# Designing a minibinder against a halobacterial VapC toxin

The target is a VapC family toxin from a type II toxin-antitoxin system of Halobacteria. The binding site combines strand, loop and helix, with exposed hydrophobic side chains and backbone groups flanked by acidic residues.

Target sequence: MNCLDSSYLIDYLEAHDGAKGWLESNEEQPLATTTVALYETYRGILWSGSSMTMDGVFETFNWAIVLPFDEAAAREAALIQRELRENGTPVGTPDVMIGAITRSVDSTVVTRDSDFDYIPNLSVENY

Starting binder, a helical protein of 93 residues: MSELREEALEFLEELLEDYDDEDQLDDVAERILEFIDEEADDPEEAKNYFDYFQKVIQILHKQAKDDGDEEFAEFYTDLVIALQRERKKKKRQ

The two are predicted to dock like this:
């Protein structure tokens, strides 16, 4: 399953050709995003003074399964943080949470952010 | 690939007619994985069945959201998660 991170969501909303082309090539595959990626997207549109609304963002991605940060993801996030500490490769908490959700469901994160490459045992796809 | 998709869709439709309760999610996920184990001849075919089932459930999820049926939309989200996690458990053993 392909799990879209906040960088993808933002690029798609901005009509980025790479994000649109990726979706056109992958729409036959199972697609998801996370509540954390949505949170980061909502925060970005609220701070930017955009005319886009939170309801508009949610409706734009109504075709995707929205994965929650649940108890299994919380366990995975704790394991990821320990692994990153042991490797000396810190990653921002929202990206750890997105990676944890994605890893907890044995899936691929779709992103332009190279920080996900530091998360062990996580499949990463760029667009 | 259309014969594979038709058999899988028919199985899923019949299964979901009998099971629509959150208390039954693990049973539904287990039955889907058992169907895949019985029907697939190799690991690549098993992956194709699994990806198709996930895609069909995603379509059902979108239909439930379009209909304003939040209860079924949540059920389909939880089913997607249950399938992914149950498959992950089987890969370890």

The starting binder meets the site with its third and fourth helices. All structures here, and all judgments of whether a change helps, harms or preserves binding, come from computation and not from measurement. Each trial alters the running best, initially the starting design, and is compared with it. Changes are always to the binder, and are carried forward only when they yield a new running best.

## Trial 1: Positions 87 and 88

Changing Arg87 to Lys and Lys88 to Glu gives a design predicted to bind more weakly. On helix 4, Arg87 forms a salt bridge with target Asp106, while Lys88 bridges to target Glu76, hydrogen bonds to the Arg103 backbone and rests against Asp106. The new Lys87 finds no lasting partner, and Glu88 brings negative charge close to Asp106. Trading attraction for repulsion probably contributes to the loss.

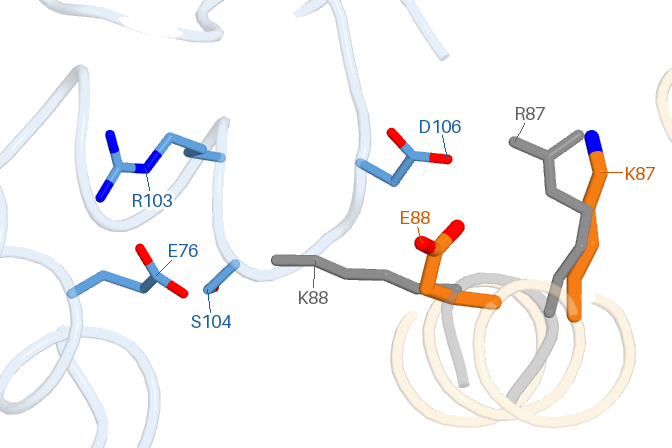
Lys88 to Glu and Arg87 to Lys beside target Glu76, Arg103 and Asp106, with old side chains in gray, new ones in orange and target residues in blue. Only one of the repeated predictions is pictured each time, with dashes for its possible hydrogen bonds; the description keeps to bonds found in a majority of the models.

## Trial 2: Positions 66 and 85

With Asp66 to Ile and Arg85 to Asn, predicted binding is much weaker. Asp66, on helix 3, only grazes target Asn62. Arg85, on helix 4, forms a salt bridge with target Asp70, hydrogen bonds to Ser104 and lies against Ser104 and Val105. The variant cannot be placed reliably, so its contacts are unknown. Asparagine lacks both the reach and the charge of arginine, making position 85 the likelier cause.

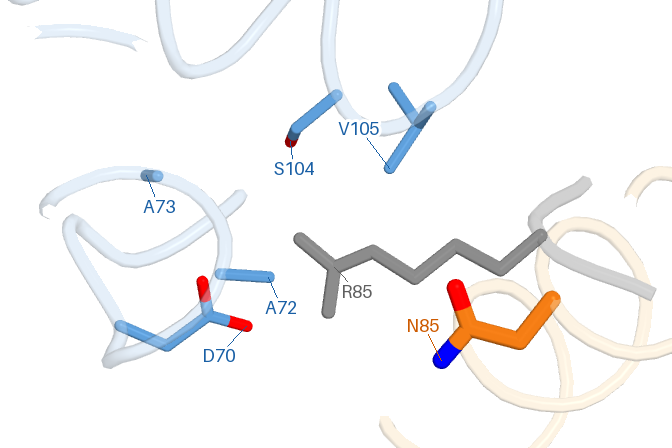
Arg85 to Asn, shown with target Asp70, Ser104 and Val105.

## Trial 3: Positions 55 and 77

Lys55 to Pro and Thr77 to Ser produce a binder expected to hold much more weakly. Lys55, on helix 3, hydrogen bonds to the backbone of target Glu27 and leans on Glu28; proline touches Pro30 instead. On helix 4, serine lacks the methyl group of Thr77 and largely gives up its contact with target Ile65. Proline also cannot donate a backbone hydrogen bond, so it may disturb helix 3 itself.

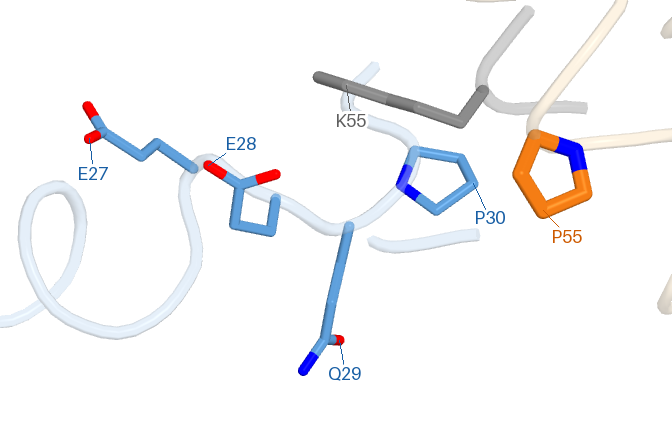
Lys55 to Pro beside target Glu27, Glu28 and Pro30.

## Trial 4: Positions 51, 54 and 55

Together, Asp51 to Leu, Gln54 to His and Lys55 to Glu weaken predicted binding. On helix 3, Leu51 meets target Pro30 more fully than aspartate does, and His54 keeps the glutamine's contact with that ring. Glu55, however, loses the lysine's hold on target Glu27 and Glu28, and a carboxylate is plausibly unwelcome beside this acidic loop. Binder Gln58 and Lys62 also let go of target Trp63.

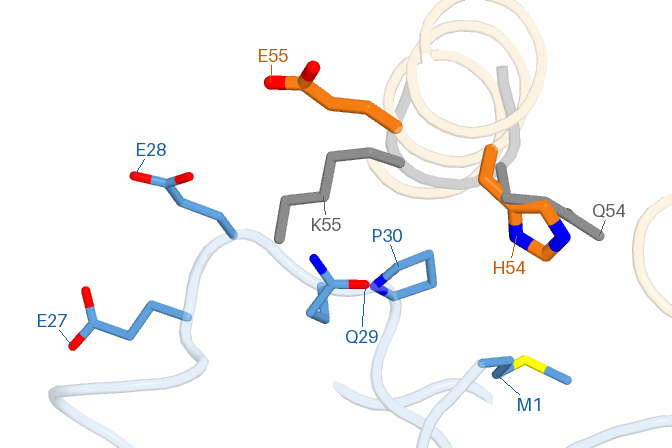
Lys55 to Glu and Gln54 to His near target Glu27, Glu28 and Pro30.

## Trial 5: Positions 65 and 85

The variant with Lys65 to Val and Arg85 to Leu is predicted to bind much more weakly. Lys65, on helix 3, lies against target Phe58 and Asn62 and hydrogen bonds to the Asn62 backbone; the shorter valine scarcely reaches Phe58. Leu85 only brushes target Ser104 and cannot pair with Asp70, and binder Lys88 loses its bridge to target Glu76. Hydrophobic side chains seem poor substitutes for this pair of long, charged ones.

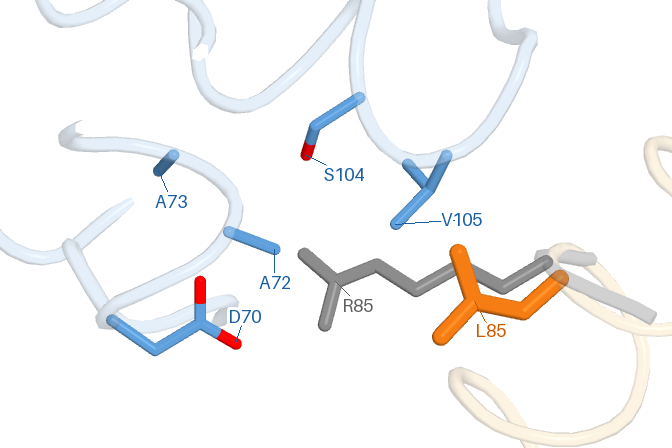
Arg85 to Leu near target Asp70, Ser104 and Val105.

## Trial 6: Positions 54 and 88

Weaker binding is predicted for Gln54 to Asn combined with Lys88 to Asn. Asn54 still sits against target Pro30. Asn88 retains contact with target Asp106 but loses the salt bridge to Glu76 and the hydrogen bond to the Arg103 backbone. No like charge is introduced here, which suggests that the lysine's own interactions are worth keeping.

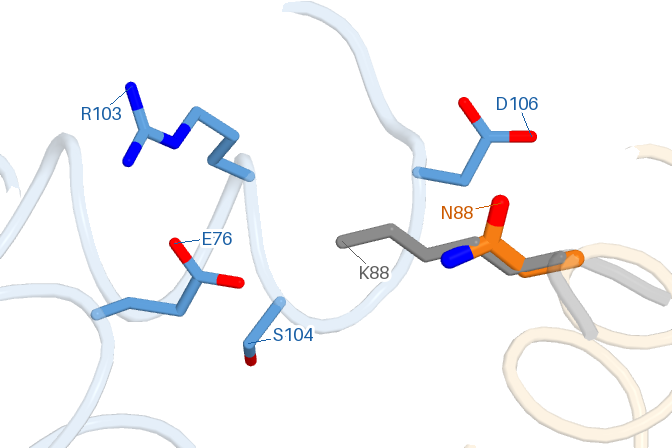
Lys88 to Asn among target Glu76, Arg103 and Asp106.

## Trial 7: Positions 65 and 85

After Lys65 to Gln and Arg85 to Met, the design is expected to bind much more weakly. No dependable placement on the target emerges. Both replacements are fairly long and flexible, but neither is charged, and methionine cannot reproduce the arginine's polar bonds to target Asp70 and Ser104. Length alone appears insufficient, although the two changes cannot be separated.

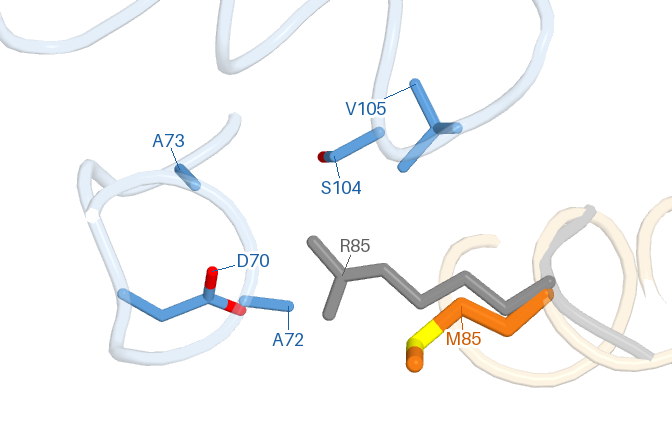
Arg85 to Met near target Asp70, Ser104 and Val105, with the variant laid onto the earlier design's pose.

## Trial 8: Positions 81 and 87

Ile81 to Gly with Arg87 to Tyr leads to far weaker predicted binding. Ile81, on helix 4, nestles against target Leu67, Pro68 and Val105, while Arg87 pairs with Asp106. The variant docks differently, with Gly81 skimming the target loop from Glu27 to Pro30 and Tyr87 against Trp63. Glycine removes a hydrophobic anchor and tends to destabilize helices, either of which could explain the move.

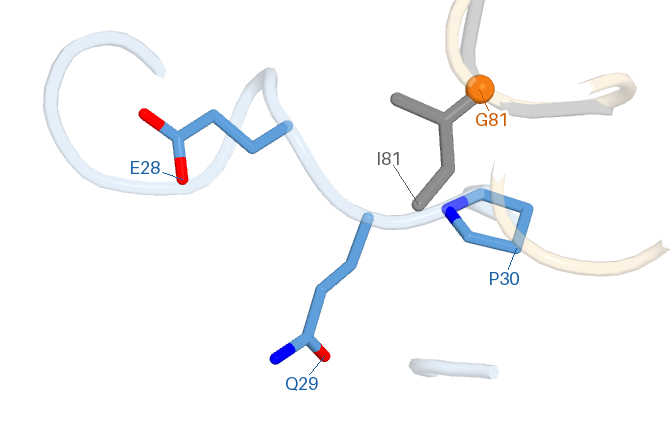
Ile81 to Gly by target Glu28, Gln29 and Pro30, with the old binder laid onto the new pose.

## Trial 9: Positions 86 and 92

With Glu86 to Met and Arg92 to Glu, the design is predicted to bind more tightly and becomes the running best. Neither helix 4 position keeps contact with the target before or after, and binder Lys65 actually loses its packing against target Asn62. The contacts do not explain the gain.

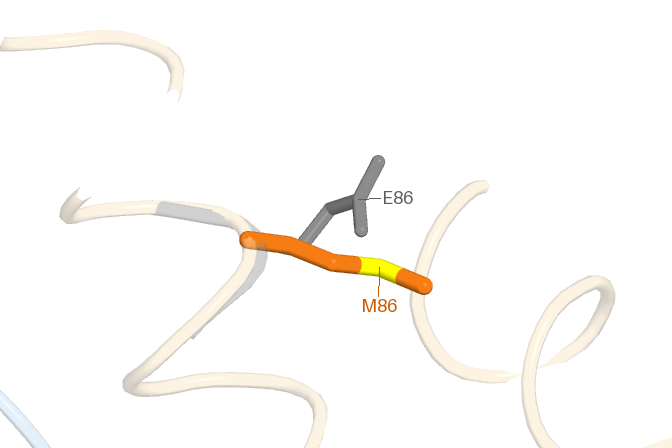
Glu86 to Met, with no target residue near enough to draw.

## Trial 10: Positions 51, 62 and 81

Predicted binding weakens with Asp51 to Glu, Lys62 to Arg and Ile81 to Leu. Each conservative change keeps the old contacts: Glu51 grazes target Pro30, Arg62 on helix 3 lies on Trp63, and Leu81 meets Leu67 and Pro68. Binder Gln58 loses its hydrogen bond to the target's Trp63 backbone. A subtle difference in fit may be responsible, but no single change is implicated.

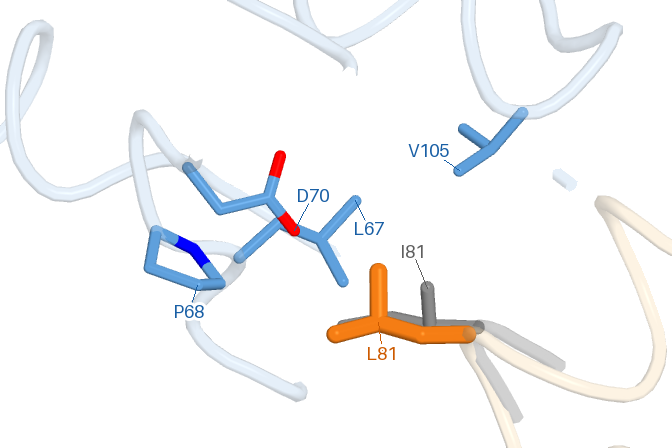
Ile81 to Leu beside target Leu67, Pro68 and Val105.

## Trial 11: Positions 61 and 65

His61 to Tyr and Lys65 to Arg yield tighter predicted binding, and both enter the running best. On helix 3, His61 touches target Ile65, whereas the larger tyrosine ring covers Ala64 as well. Lys65 by now contacts only target Phe58. Arginine keeps that contact, reaches Asn62, hydrogen bonds to the Phe58 backbone and forms a salt bridge with Glu59. Its broad guanidinium group seems well suited to serving a carbonyl and a carboxylate together, though either change may account for the gain. Binder Ile81 also regains contact with target Val105.

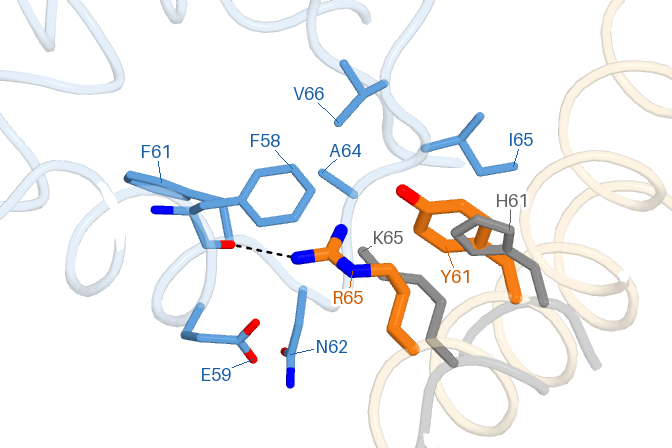
Lys65 to Arg and His61 to Tyr against target Phe58, Glu59, Asn62, Ala64 and Ile65.

## Trial 12: Positions 65, 80 and 87

The combination of Arg65 to Lys, Val80 to Ala and Arg87 to Trp is predicted to bind more weakly. Lysine still touches target Phe58 but gives up the backbone hydrogen bond and the Glu59 salt bridge, which suggests that positive charge alone does not replace arginine here. On helix 4, Ala80 hardly reaches target Met1 and Ile65, which valine packs against. Arg87 has no stable partner in the running best, and tryptophan only skims target Asp106.

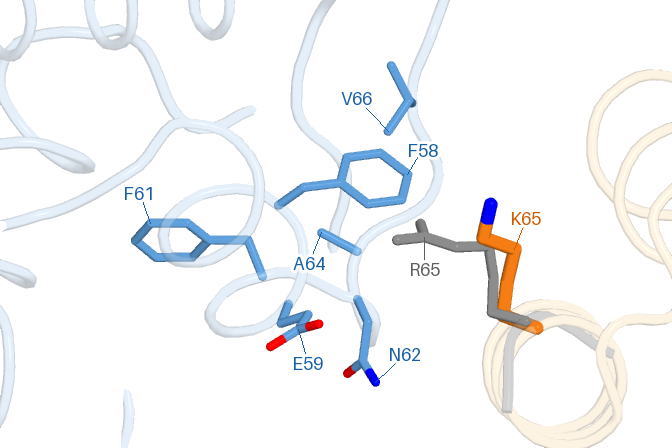
Arg65 to Lys near target Phe58, Glu59 and Asn62.

## Trial 13: Positions 51, 73 and 84

Tighter binding is predicted for Asp51 to Leu, Ala73 to Val and Gln84 to Ala, and all three are carried forward. Leu51 turns a glancing contact with target Pro30 into nonpolar packing. On helix 4, position 73 stays clear of the target, and Ala84 keeps the glutamine's contact with target Val105 while releasing Met1.

Binder Gln54 now packs against target Met1 and hydrogen bonds to its backbone, perhaps using the vacated room. Binder Lys55 adds a bond to the target's Gln29 backbone, while Arg85 loses one to the Ser104 backbone. Leu51 also appeared in trial 4, so that loss more likely came from its companion changes.

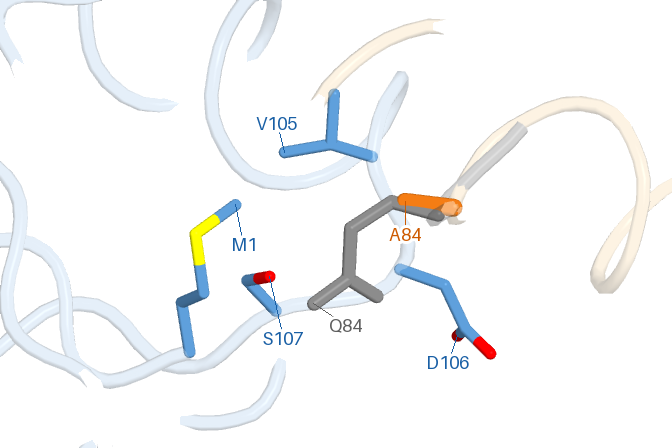
Gln84 to Ala near target Met1 and Val105.

## Trial 14: Positions 54 and 65

With Gln54 to His and Arg65 to Glu, the design is expected to bind far more weakly. His54 keeps the packing against target Met1 and Pro30 but not the hydrogen bond. Glu65 retains only contact with target Phe58, losing the backbone bond and the Glu59 salt bridge. Reversing the charge near Glu59 is the likelier cause. Binder Arg5, on helix 1, also loses a salt bridge with target Glu28.

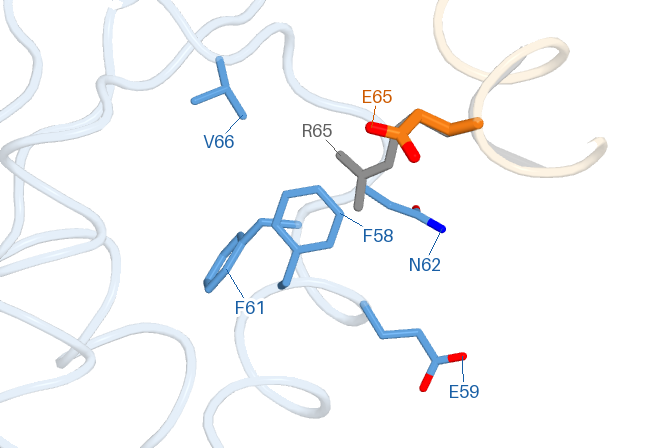
Arg65 to Glu beside target Phe58, Glu59 and Asn62.

## Trial 15: Positions 4, 28 and 80

Leu4 to Met, Val28 to Ile and Val80 to Ala leave predicted binding about the same, so the running best stands. Positions 4 and 28, on helices 1 and 2, have no lasting target contact. Ala80 again withdraws from target Met1 and Ile65, and binder Gln54 loses its hydrogen bond to Met1. Both interactions therefore look dispensable, which points toward the loss of Arg65 as the main cost in trial 12.

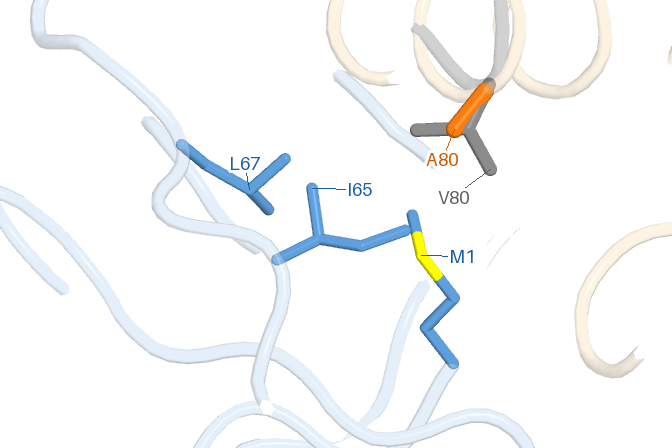
Val80 to Ala near target Met1, Ile65 and Leu67.

## Trial 16: Positions 27 and 74

Predicted binding is essentially unchanged by Asp27 to Lys and Glu74 to Gln, and neither is kept. These positions, on helices 2 and 4, do not engage the target in either form. Making the binder more positive apparently offers little without an acidic partner in reach.

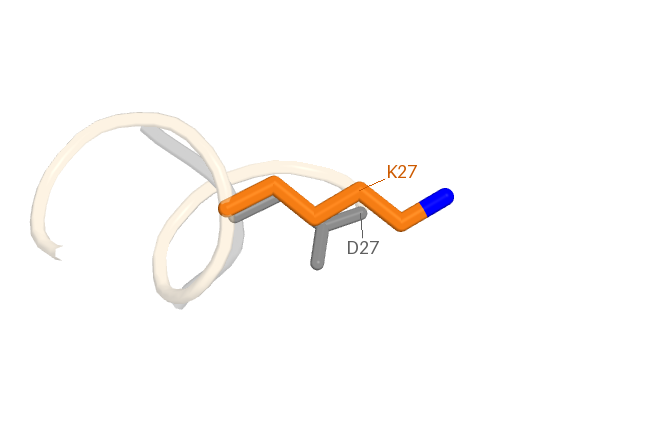
Asp27 to Lys, with no target residue close enough to show.

## Trial 17: Positions 80, 81 and 85

Val80 to Ile, Ile81 to Lys and Arg85 to His give a design predicted to bind more weakly. Ile80 preserves the contacts with target Met1 and Ile65. Lys81 takes over the salt bridge to target Asp70 but abandons Leu67, Pro68 and Val105, while His85 makes no persistent contact. Binder Arg65 also loses its bridge to target Glu59. Pairing with Asp70 from a new position does not appear to repay the lost packing and the bond to target Ser104.

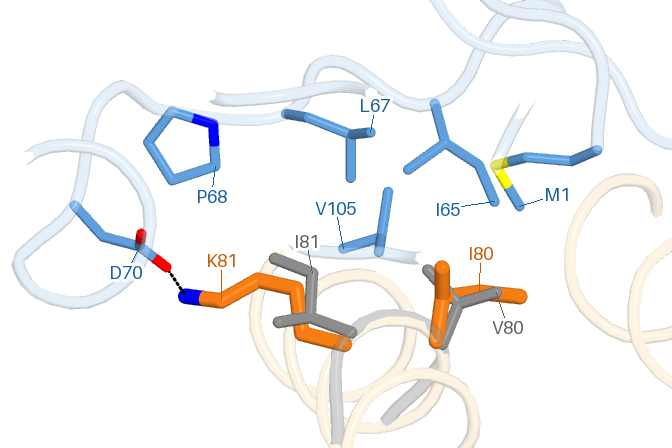
Ile81 to Lys and Val80 to Ile near target Met1, Ile65, Leu67, Pro68, Asp70 and Val105.

## Trial 18: Positions 39 and 54

With Glu39 to Asn and Gln54 to Leu, predicted binding stays about level, and the running best is retained. Position 39, on helix 2, remains out of contact. Leu54 rests on target Pro30 but releases Met1, and binder Arg5 loses its bridge to target Glu28. Both losses appear tolerable, reinforcing the suspicion that Glu65 drove the result of trial 14.

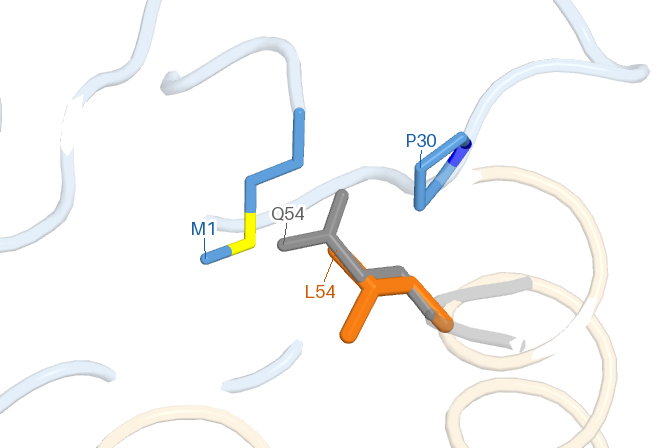
Gln54 to Leu beside target Met1 and Pro30.

## The resulting design

The best design overall comes from trial 13. It has a confidently modelled interface and is predicted to bind much more tightly than the start. It carries Asp51 to Leu, His61 to Tyr, Lys65 to Arg, Ala73 to Val, Gln84 to Ala, Glu86 to Met and Arg92 to Glu.

Final sequence: MSELREEALEFLEELLEDYDDEDQLDDVAERILEFIDEEADDPEEAKNYFLYFQKVIQILYKQARDDGDEEFVEFYTDLVIALARMRKKKKEQ

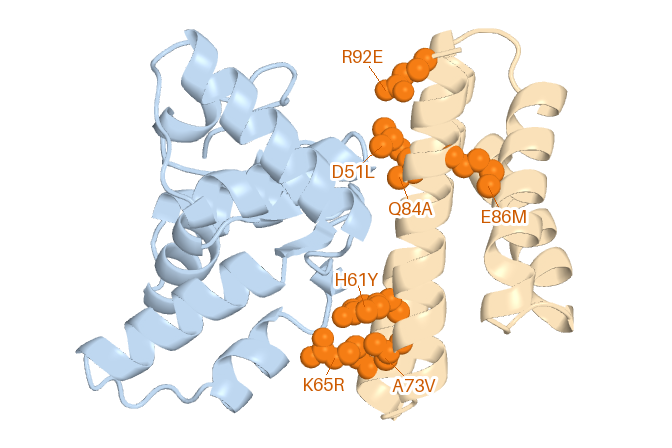
The whole final complex, with the target in pale blue, the binder in pale orange and side chains that differ from the start as orange spheres.

## What this target wants

The predictions favor hydrophobic contacts flanked by long, positively charged side chains, though every trial combines changes and individual preferences remain inferences. On helix 4, they favor Ile81 against target Leu67, Pro68 and Val105, Arg85 at Asp70 and Ser104, and Lys88 at Glu76 and Arg103. Every variant replacing one of these is predicted to bind more weakly.

On helix 3, they favor Arg65 at target Phe58 and Glu59, Tyr61 over Ala64 and Ile65, and Lys55 at the Glu27 loop. Binder Gln58, never varied, hydrogen bonds to the target backbone at Leu31 and Trp63. Nonpolar Leu51 against target Pro30 and a small Ala84 against Val105 also belong to the favored combination, while binder positions 54 and 80 allow some latitude.

The predictions argue against acidic residues at binder positions 55, 65 and 88, against proline at 55 or glycine at 81, and against giving up the reach and charge of Arg85.